The target is Copper resistance protein.

Target sequence: MNQLNYRWYRCLAPLAAFIATVAFTSSAFAHAMPQKEVPAPTTTVAAPQQVSITFDDPLEPAFSTLTLTNAKGQRVTKNKSQVAADNHKLMTLVLPALSPGRYTAHWAAVALDGHRTHGEYSFRVK

Starting minibinder: SPDEERSLAILDTMLRMLDALIAAARGSPREAELRHLREVVEKMKAAPEHNPEVDQIIFDNMLDYFVNQ

Predicted structure:
Amino acid sequence: MNQLNYRWYRCLAPLAAFIATVAFTSSAFAHAMPQKEVPAPTTTVAAPQQVSITFDDPLEPAFSTLTLTNAKGQRVTKNKSQVAADNHKLMTLVLPALSPGRYTAHWAAVALDGHRTHGEYSFRVK
Amino acid sequence: SPDEERSLAILDTMLRMLDALIAAARGSPREAELRHLREVVEKMKAAPEHNPEVDQIIFDNMLDYFVNQ
């Protein structure tokens, strides 16, 4: 006689799945992580005129930064990195002439929702 | 936690700086940008991750963005 809850029970299952899906997608959009680095990590290249990182999320320009240090840990330029005005996923640092050696890129990224990420990687100039 | 307390202290300092900049920029086109950045710092405070060393880097970046252009 009491099958009255079968129909509303079916409605509750989709709502639970929707809530879980929304929670996962919200977390996935929160973190800006490097998608492409130029020069690429652990490569040896001719002296580049810039370092760039394309992130998987747009960045806040005022809070995000990219710097480069030489093998002695000395910053190679006082130039500020820039988030491209027409592509907030792209951050670039213009470089002086680099001598041969190992260089480390240091980055800190702030996504539009306030989540922060940071990291470093190295490449060599031949 | 001590890391959360240090991070929130840095973020609160950033908010005080932004409030002063907003007051100085009242009525200018820059006011809207500063209010947006203030909202982002409030979102940083609400985020689950609190790393004071990263937040110090972010604060230094904000200083360079507005002070040194």
């Amino acid at each position: 006689m009491n099958q009255l809850n079968y129909r509303w029970y079916r409605c509750l299952a989709p709502l639970a799945a929707f809530i879980a899906t929304v929670a996962f997608t919200s977390s996935a959009f929160a973190h800006a992580m490097p998608q492409k680095e130029v020069p690429a990590p652990t490569t040896t290249v001719a002296a580049p005129q810039q370092v760039s990182i394309t992130f998987d999320d747009p960045l806040e320009p005022a809070f995000s930064t990219l710097t480069l240090t030489n093998a002695k840990g000395q910053r190679v330029t006082k130039n500020k990195s820039q988030v491209a005005a027409d592509n907030h996923k792209l951050m670039t640092l213009v470089l002086p002439a680099l001598s041969p050696g190992r260089y480390t890129a240091h980055w800190a990224a702030v996504a539009l929702d306030g989540h922060r990420t940071h990291g470093e990687y190295s490449f060599r100039v031949k | 936690s001590p890391d959360e307390e240090r991070s929130l202290a840095i973020l609160d300092t950033m908010l005080r700086m932004l409030d002063a900049l907003i007051a100085a920029a009242r009525g200018s086109p820059r006011e809207a940008e500063l209010r947006h950045l203030r909202e982002v710092v409030e979102k940083m405070k609400a985020a689950p991750e609190h790393n004071p060393e990263v937040d110090q880097i972010i604060f230094d970046n904000m200083l360079d963005y507005f002070v040194n252009q």

All structures and changes in binding here are predictions, not measurements.

The first candidate carries N61V, in binder helix 3, where the asparagine rests against target T65. When the edit is modeled, the complex is stabilized. Valine keeps the T65 contact and also reaches target F63, although binder E49 loses its hydrogen bond to target H31. The added contact with the aromatic ring probably explains the gain, and this candidate becomes the parent.

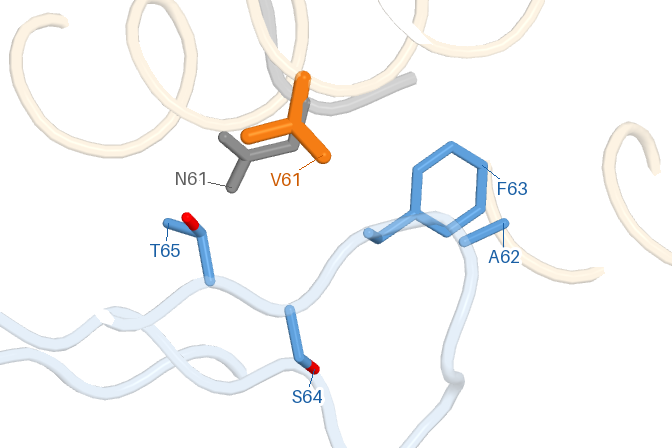
N61V beside target A62, F63, S64 and T65, with the old side chain in gray, the new one in orange and target residues in blue. In every panel, a dashed line is a polar contact in that particular model; some don't hold up in repeat predictions, and the text doesn't count them.

Next is D55F, which replaces a helix 3 aspartate that forms a salt bridge with target R116. Applied to the parent, it is predicted to strongly disfavor binding. The phenylalanine lies against R116, and binder E49 picks up a salt bridge to that arginine. Apparently neither makes up for the original charge pair.

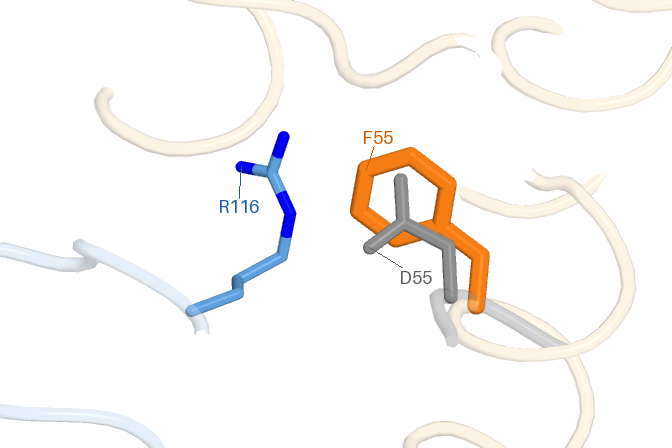
D55F with target R116.

N51Y changes a binder loop residue that only grazes target H118. In predicted binding, it makes the binder far inferior to the parent. The candidate cannot be placed reliably on the target, so there are no contacts to explain the loss.

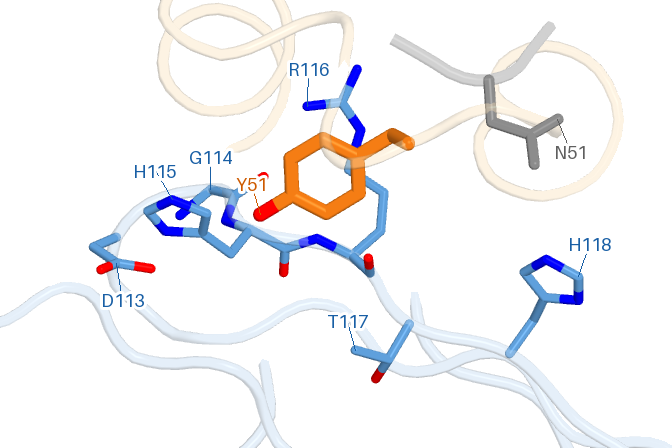
N51Y laid onto the parent's pose, with target residues D113 through H118.

D55Y returns to the aspartate paired with target R116. Think of it as a large downgrade to predicted binding. Tyrosine touches R116 and hydrogen bonds to it, but the salt bridge is gone, as is another between binder D64 and target K80. With both aromatics faring poorly, the position likely needs its negative charge, though their bulk could also hurt.

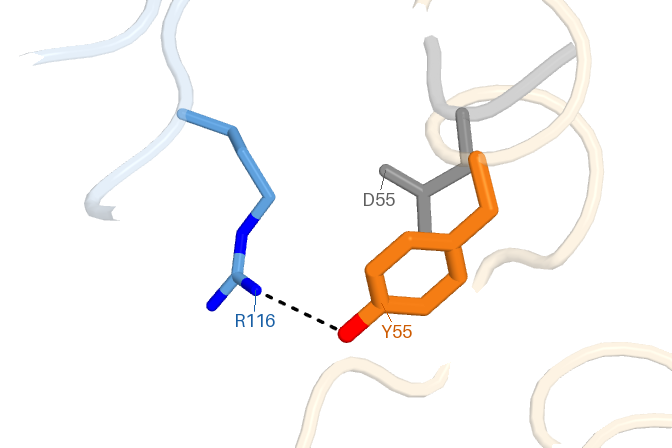
D55Y with target R116.

M44S and I57Y come together. In helix 2, M44 nestles among target F63, V110, G114 and R116, and its backbone hydrogen bonds to R116; in helix 3, I57 just brushes target T65 and A108. When the pair is modeled, the complex is greatly destabilized. Serine keeps the backbone bond and adds a hydrogen bond to the G114 backbone, but no longer reaches F63 or V110. The tyrosine settles against T65 and A108. Losing methionine's hydrophobic reach is a plausible cause, though neither edit is tested alone.

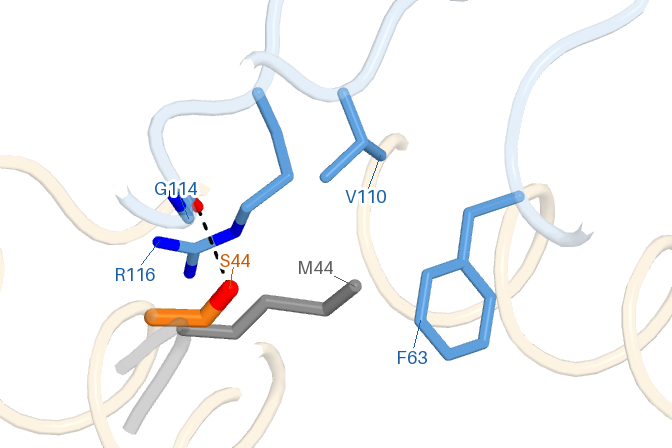
M44S with target F63, V110, G114 and R116.

I58V trims a helix 3 side chain that contacts target F63, V110 and R116. On the parent, it is predicted to be binding-neutral. Valine holds on to F63 and V110 but lets go of R116, and binder M44 slips off F63. The extra methyl group of isoleucine seems dispensable, and the parent stays as it is.

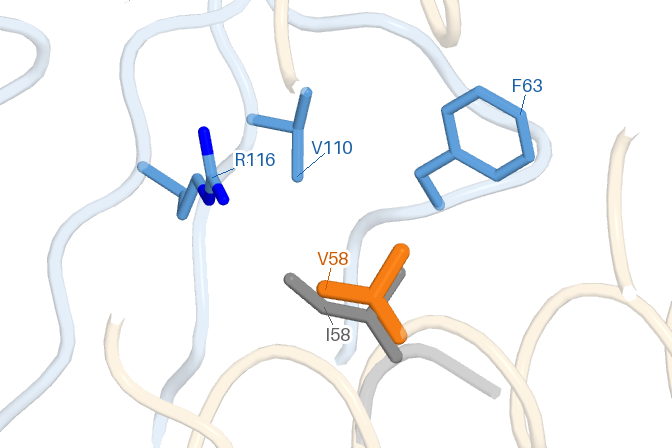
I58V with target F63, V110 and R116.

Another candidate combines M14V in helix 1 with V40Y in helix 2. Both original residues touch target F63, and V40 also meets target E60. The resulting binder is expected to be much inferior to the parent. V14 makes no lasting target contact, while Y40 keeps both neighbors and hydrogen bonds to E60. The binder loop gains contacts with target H115 and R116, but binder H36 loses its hydrogen bond to E60, and binder I58 and V61 leave target R116 and T65, respectively. Either thinner coverage of F63 or crowding by the tyrosine could be responsible.

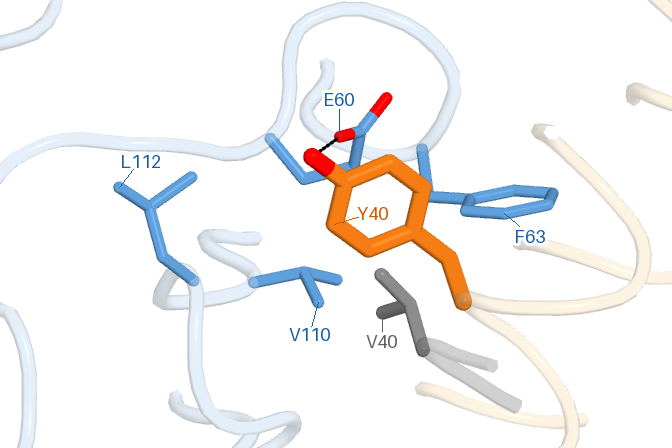
V40Y with target E60, F63, V110 and L112.

E49D shortens a binder loop residue that, in this parent, only skims target R116. Think of it as a neutral edit for predicted binding. Aspartate has no steady partner on the target, and presumably there is little to lose from so light a contact.

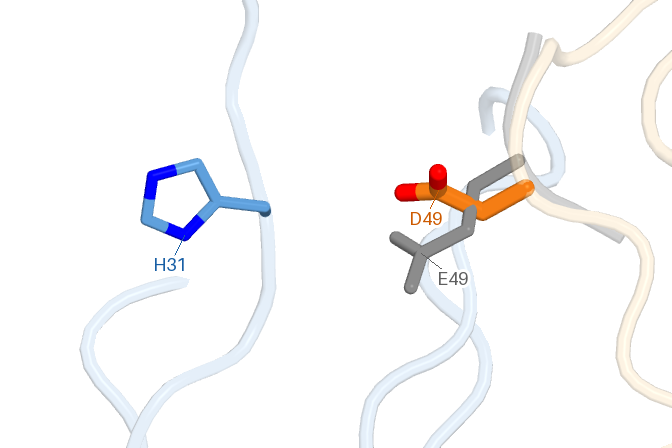
E49D with target H31.

Next door in the loop, H50L replaces a histidine that is also in marginal contact with target R116. When it is modeled, the complex is essentially unaffected. Leucine stays just as peripheral, which is probably why the change in chemistry hardly registers.

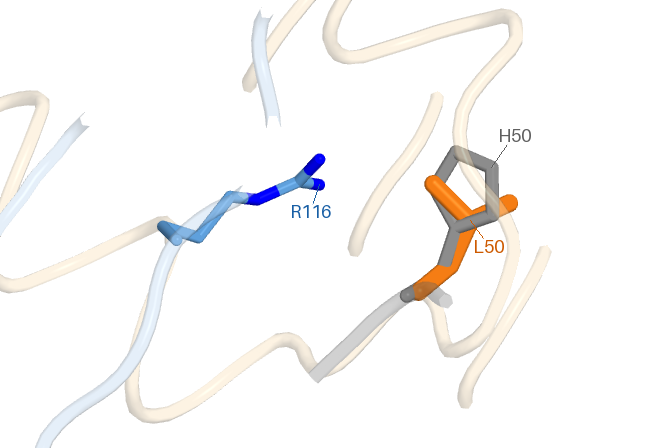
H50L with target R116.

I58F puts a ring where isoleucine meets target F63, V110 and R116. Applied to the parent, it disfavors binding in the prediction. Phenylalanine keeps those neighbors and adds target A108 and A109, while binder M44 loses touch with target G114. The ring may be disturbing the packing around it, so touching more residues need not mean a better fit.

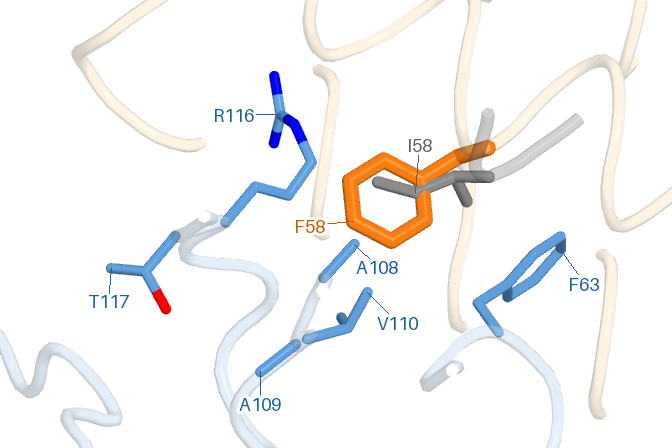
I58F with target F63, A108, A109, V110 and R116.

A47L enlarges a binder loop residue that makes only glancing contact with target H115 and R116. In predicted binding, it makes the binder superior to the parent. Leucine lies against target G114 and H115, likely covering surface that alanine is too short to fill. The gain comes despite the loss of the salt bridge from binder D64 to target K80. The parent now carries N61V and A47L.

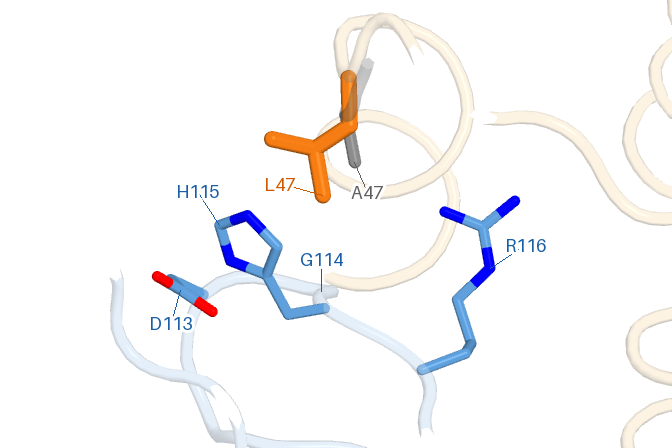
A47L with target D113, G114, H115 and R116.

M44E and E49T are made together, changing the methionine set among target F63, V110, G114 and R116 and the loop glutamate that now grazes target H31 and R116. Think of the pair as a severe downgrade to expected binding. No trustworthy bound arrangement emerges, so contacts cannot settle the cause. Burying a charge beside F63 and V110 would plausibly be costly, but E49T may contribute.

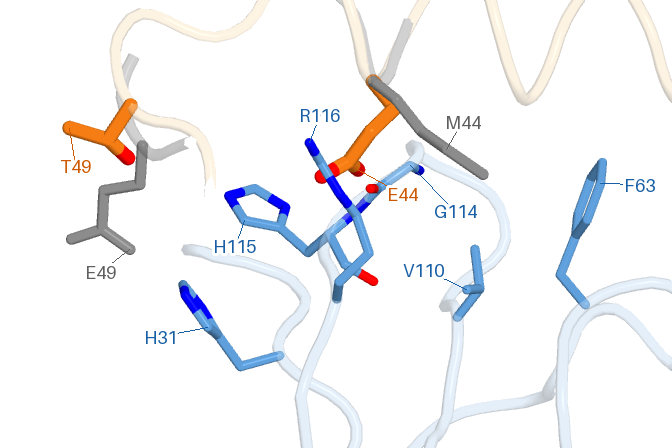
M44E and E49T laid onto the parent's pose, with target H31, F63, V110, G114, H115 and R116.

V40Y appears again, this time with E49R. The valine sits against target E60 and F63, and the glutamate lightly touches target H31 and R116. When these edits are modeled, the complex is sharply destabilized. Y40 adds contact with target L112 and a hydrogen bond to its backbone, while R49 only skims R116. Other contacts form, including a hydrogen bond from binder K43 to the L112 backbone, but binder H36 and Y65 lose their packing against target E60 and A62, respectively. Tyrosine is suspect because both candidates containing it do badly, yet a positive charge near R116 could also be to blame.

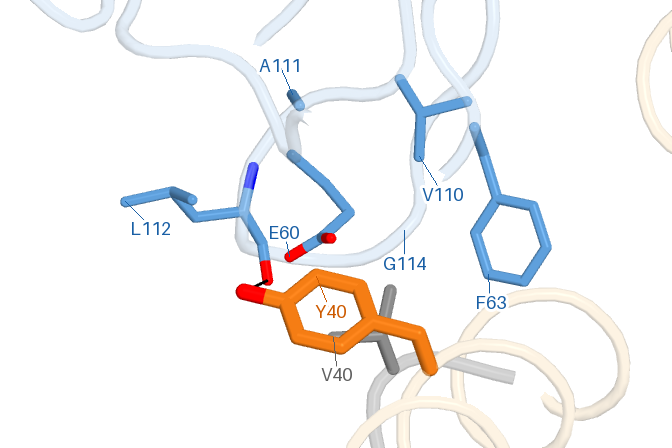
V40Y with target E60, F63, V110 and L112.

V40I is a smaller change to the same valine beside target E60 and F63. Applied to the parent, it is computed to be binding-neutral. Isoleucine also reaches target L112, and binder L37 takes over from binder H36 in leaning on E60. These shifts may simply cancel out.

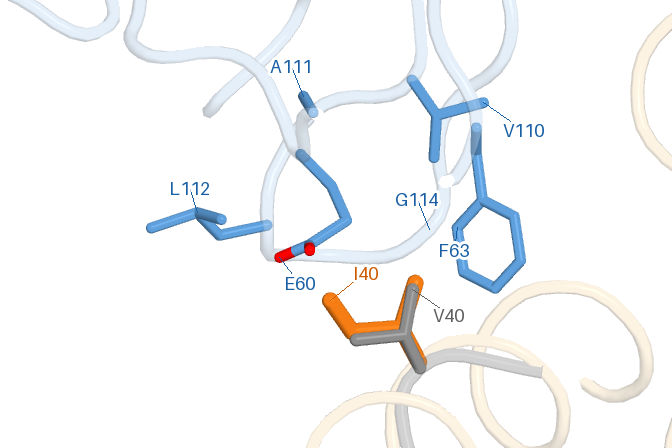
V40I with target E60, F63, V110 and L112.

V40L puts a differently branched side chain in place of that valine, again next to target E60 and F63. It leaves the binder on par with the parent in predicted binding. Leucine extends to target V110 and L112, with the same exchange between binder H36 and L37. The site seems to accept a slightly larger aliphatic residue without rewarding it.

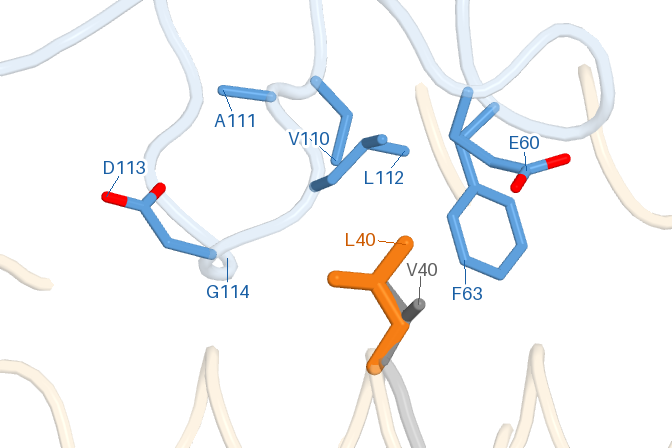
V40L with target E60, F63, V110 and L112.

H36R replaces the helix 2 histidine that rests on target E60 and hydrogen bonds to it. Think of it as neutral for modeled binding. Arginine forms a salt bridge with E60 instead, apparently trading one polar interaction for another of similar worth.

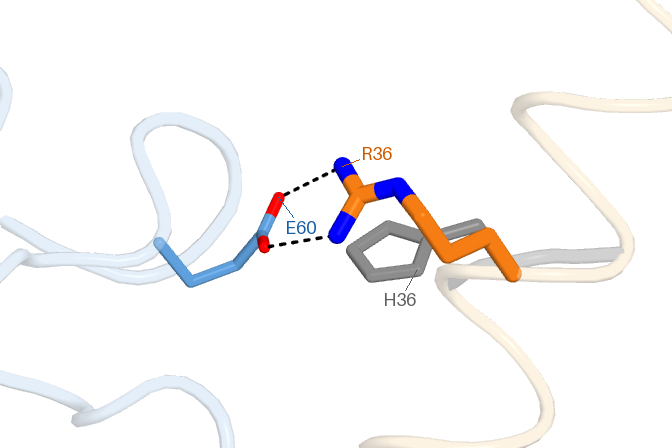
H36R with target E60.

I58A removes most of the side chain that meets target F63, V110 and R116. When it is modeled, the complex is about as stable as before. Alanine retains only F63. Binder V54 now contacts R116, binder M44 leaves F63, and binder L37 replaces H36 and V40 against target E60. Such adjustments may offset the missing bulk.

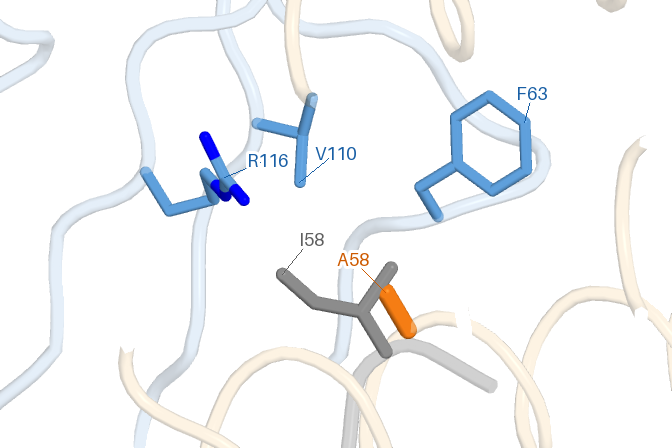
I58A with target F63, V110 and R116.

I58L swaps the same isoleucine, with its contacts to target F63, V110 and R116, for an isomer. On the parent, it is predicted to disfavor binding heavily. Leucine touches the very same residues, so the contacts do not explain the result. One possibility is shape: leucine and phenylalanine both branch at the gamma carbon, whereas the tolerated isoleucine, valine and alanine do not.

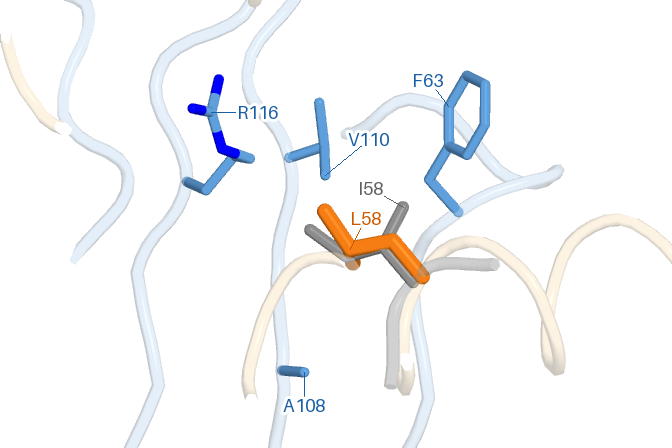
I58L with target F63, A108, V110 and R116.

H50F and V61Q change the loop histidine that brushes target R116 and the helix 3 valine that contacts target F63 and T65. Together they make the binder superior to the parent in predicted binding. Glutamine keeps F63 and T65, adds target S64 and hydrogen bonds to the backbone of target P61. F50 has no persistent target contact, but neighboring binder E49 now lies against target H115 and hydrogen bonds to it and to the R116 backbone. The gain could come from glutamine's reach, a reseated loop or both, and both edits are kept.

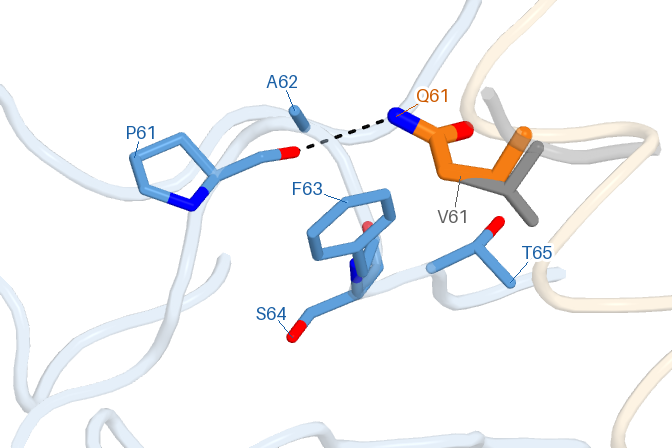
V61Q with target P61, A62, F63, S64 and T65.

That candidate is the best overall. It differs from the start by A47L, H50F and N61Q (by way of valine), and it is predicted to bind far better than the starting design, with a confidently modeled interface.

Final sequence: SPDEERSLAILDTMLRMLDALIAAARGSPREAELRHLREVVEKMKALPEFNPEVDQIIFDQMLDYFVNQ

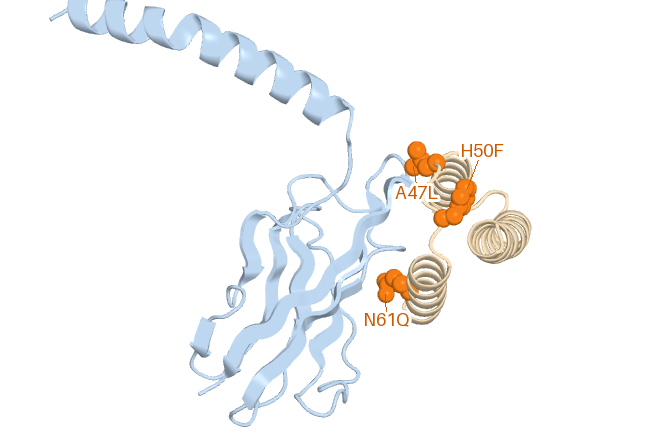
The final complex, with the target in pale blue, the binder in pale orange and side chains that differ from the start as orange spheres.

For this target, the predictions favor a hydrophobic cradle around its F63, supplied by binder M14, L37, V40, V41, M44, I58 and M62. Keeping the methionines at binder positions 14 and 44 looks prudent, though that evidence comes from paired edits. Position 40 accepts valine, isoleucine or leucine, and position 58 accepts isoleucine, valine or alanine. Around that core, the predictions favor aspartate at binder position 55 to pair with target R116, leucine at 47 to cover target G114 and H115, and either histidine or arginine at 36 facing target E60. Binder position 61 does well with a side chain that reaches both target F63 and T65, with glutamine alongside binder F50 the best combination seen.

The changes to avoid, going by the same predictions, are aromatics at binder position 55, tyrosine at 51, and leucine or phenylalanine at 58. Tyrosine at 40 and serine or glutamate at 44 are also suspect, although none is tested alone.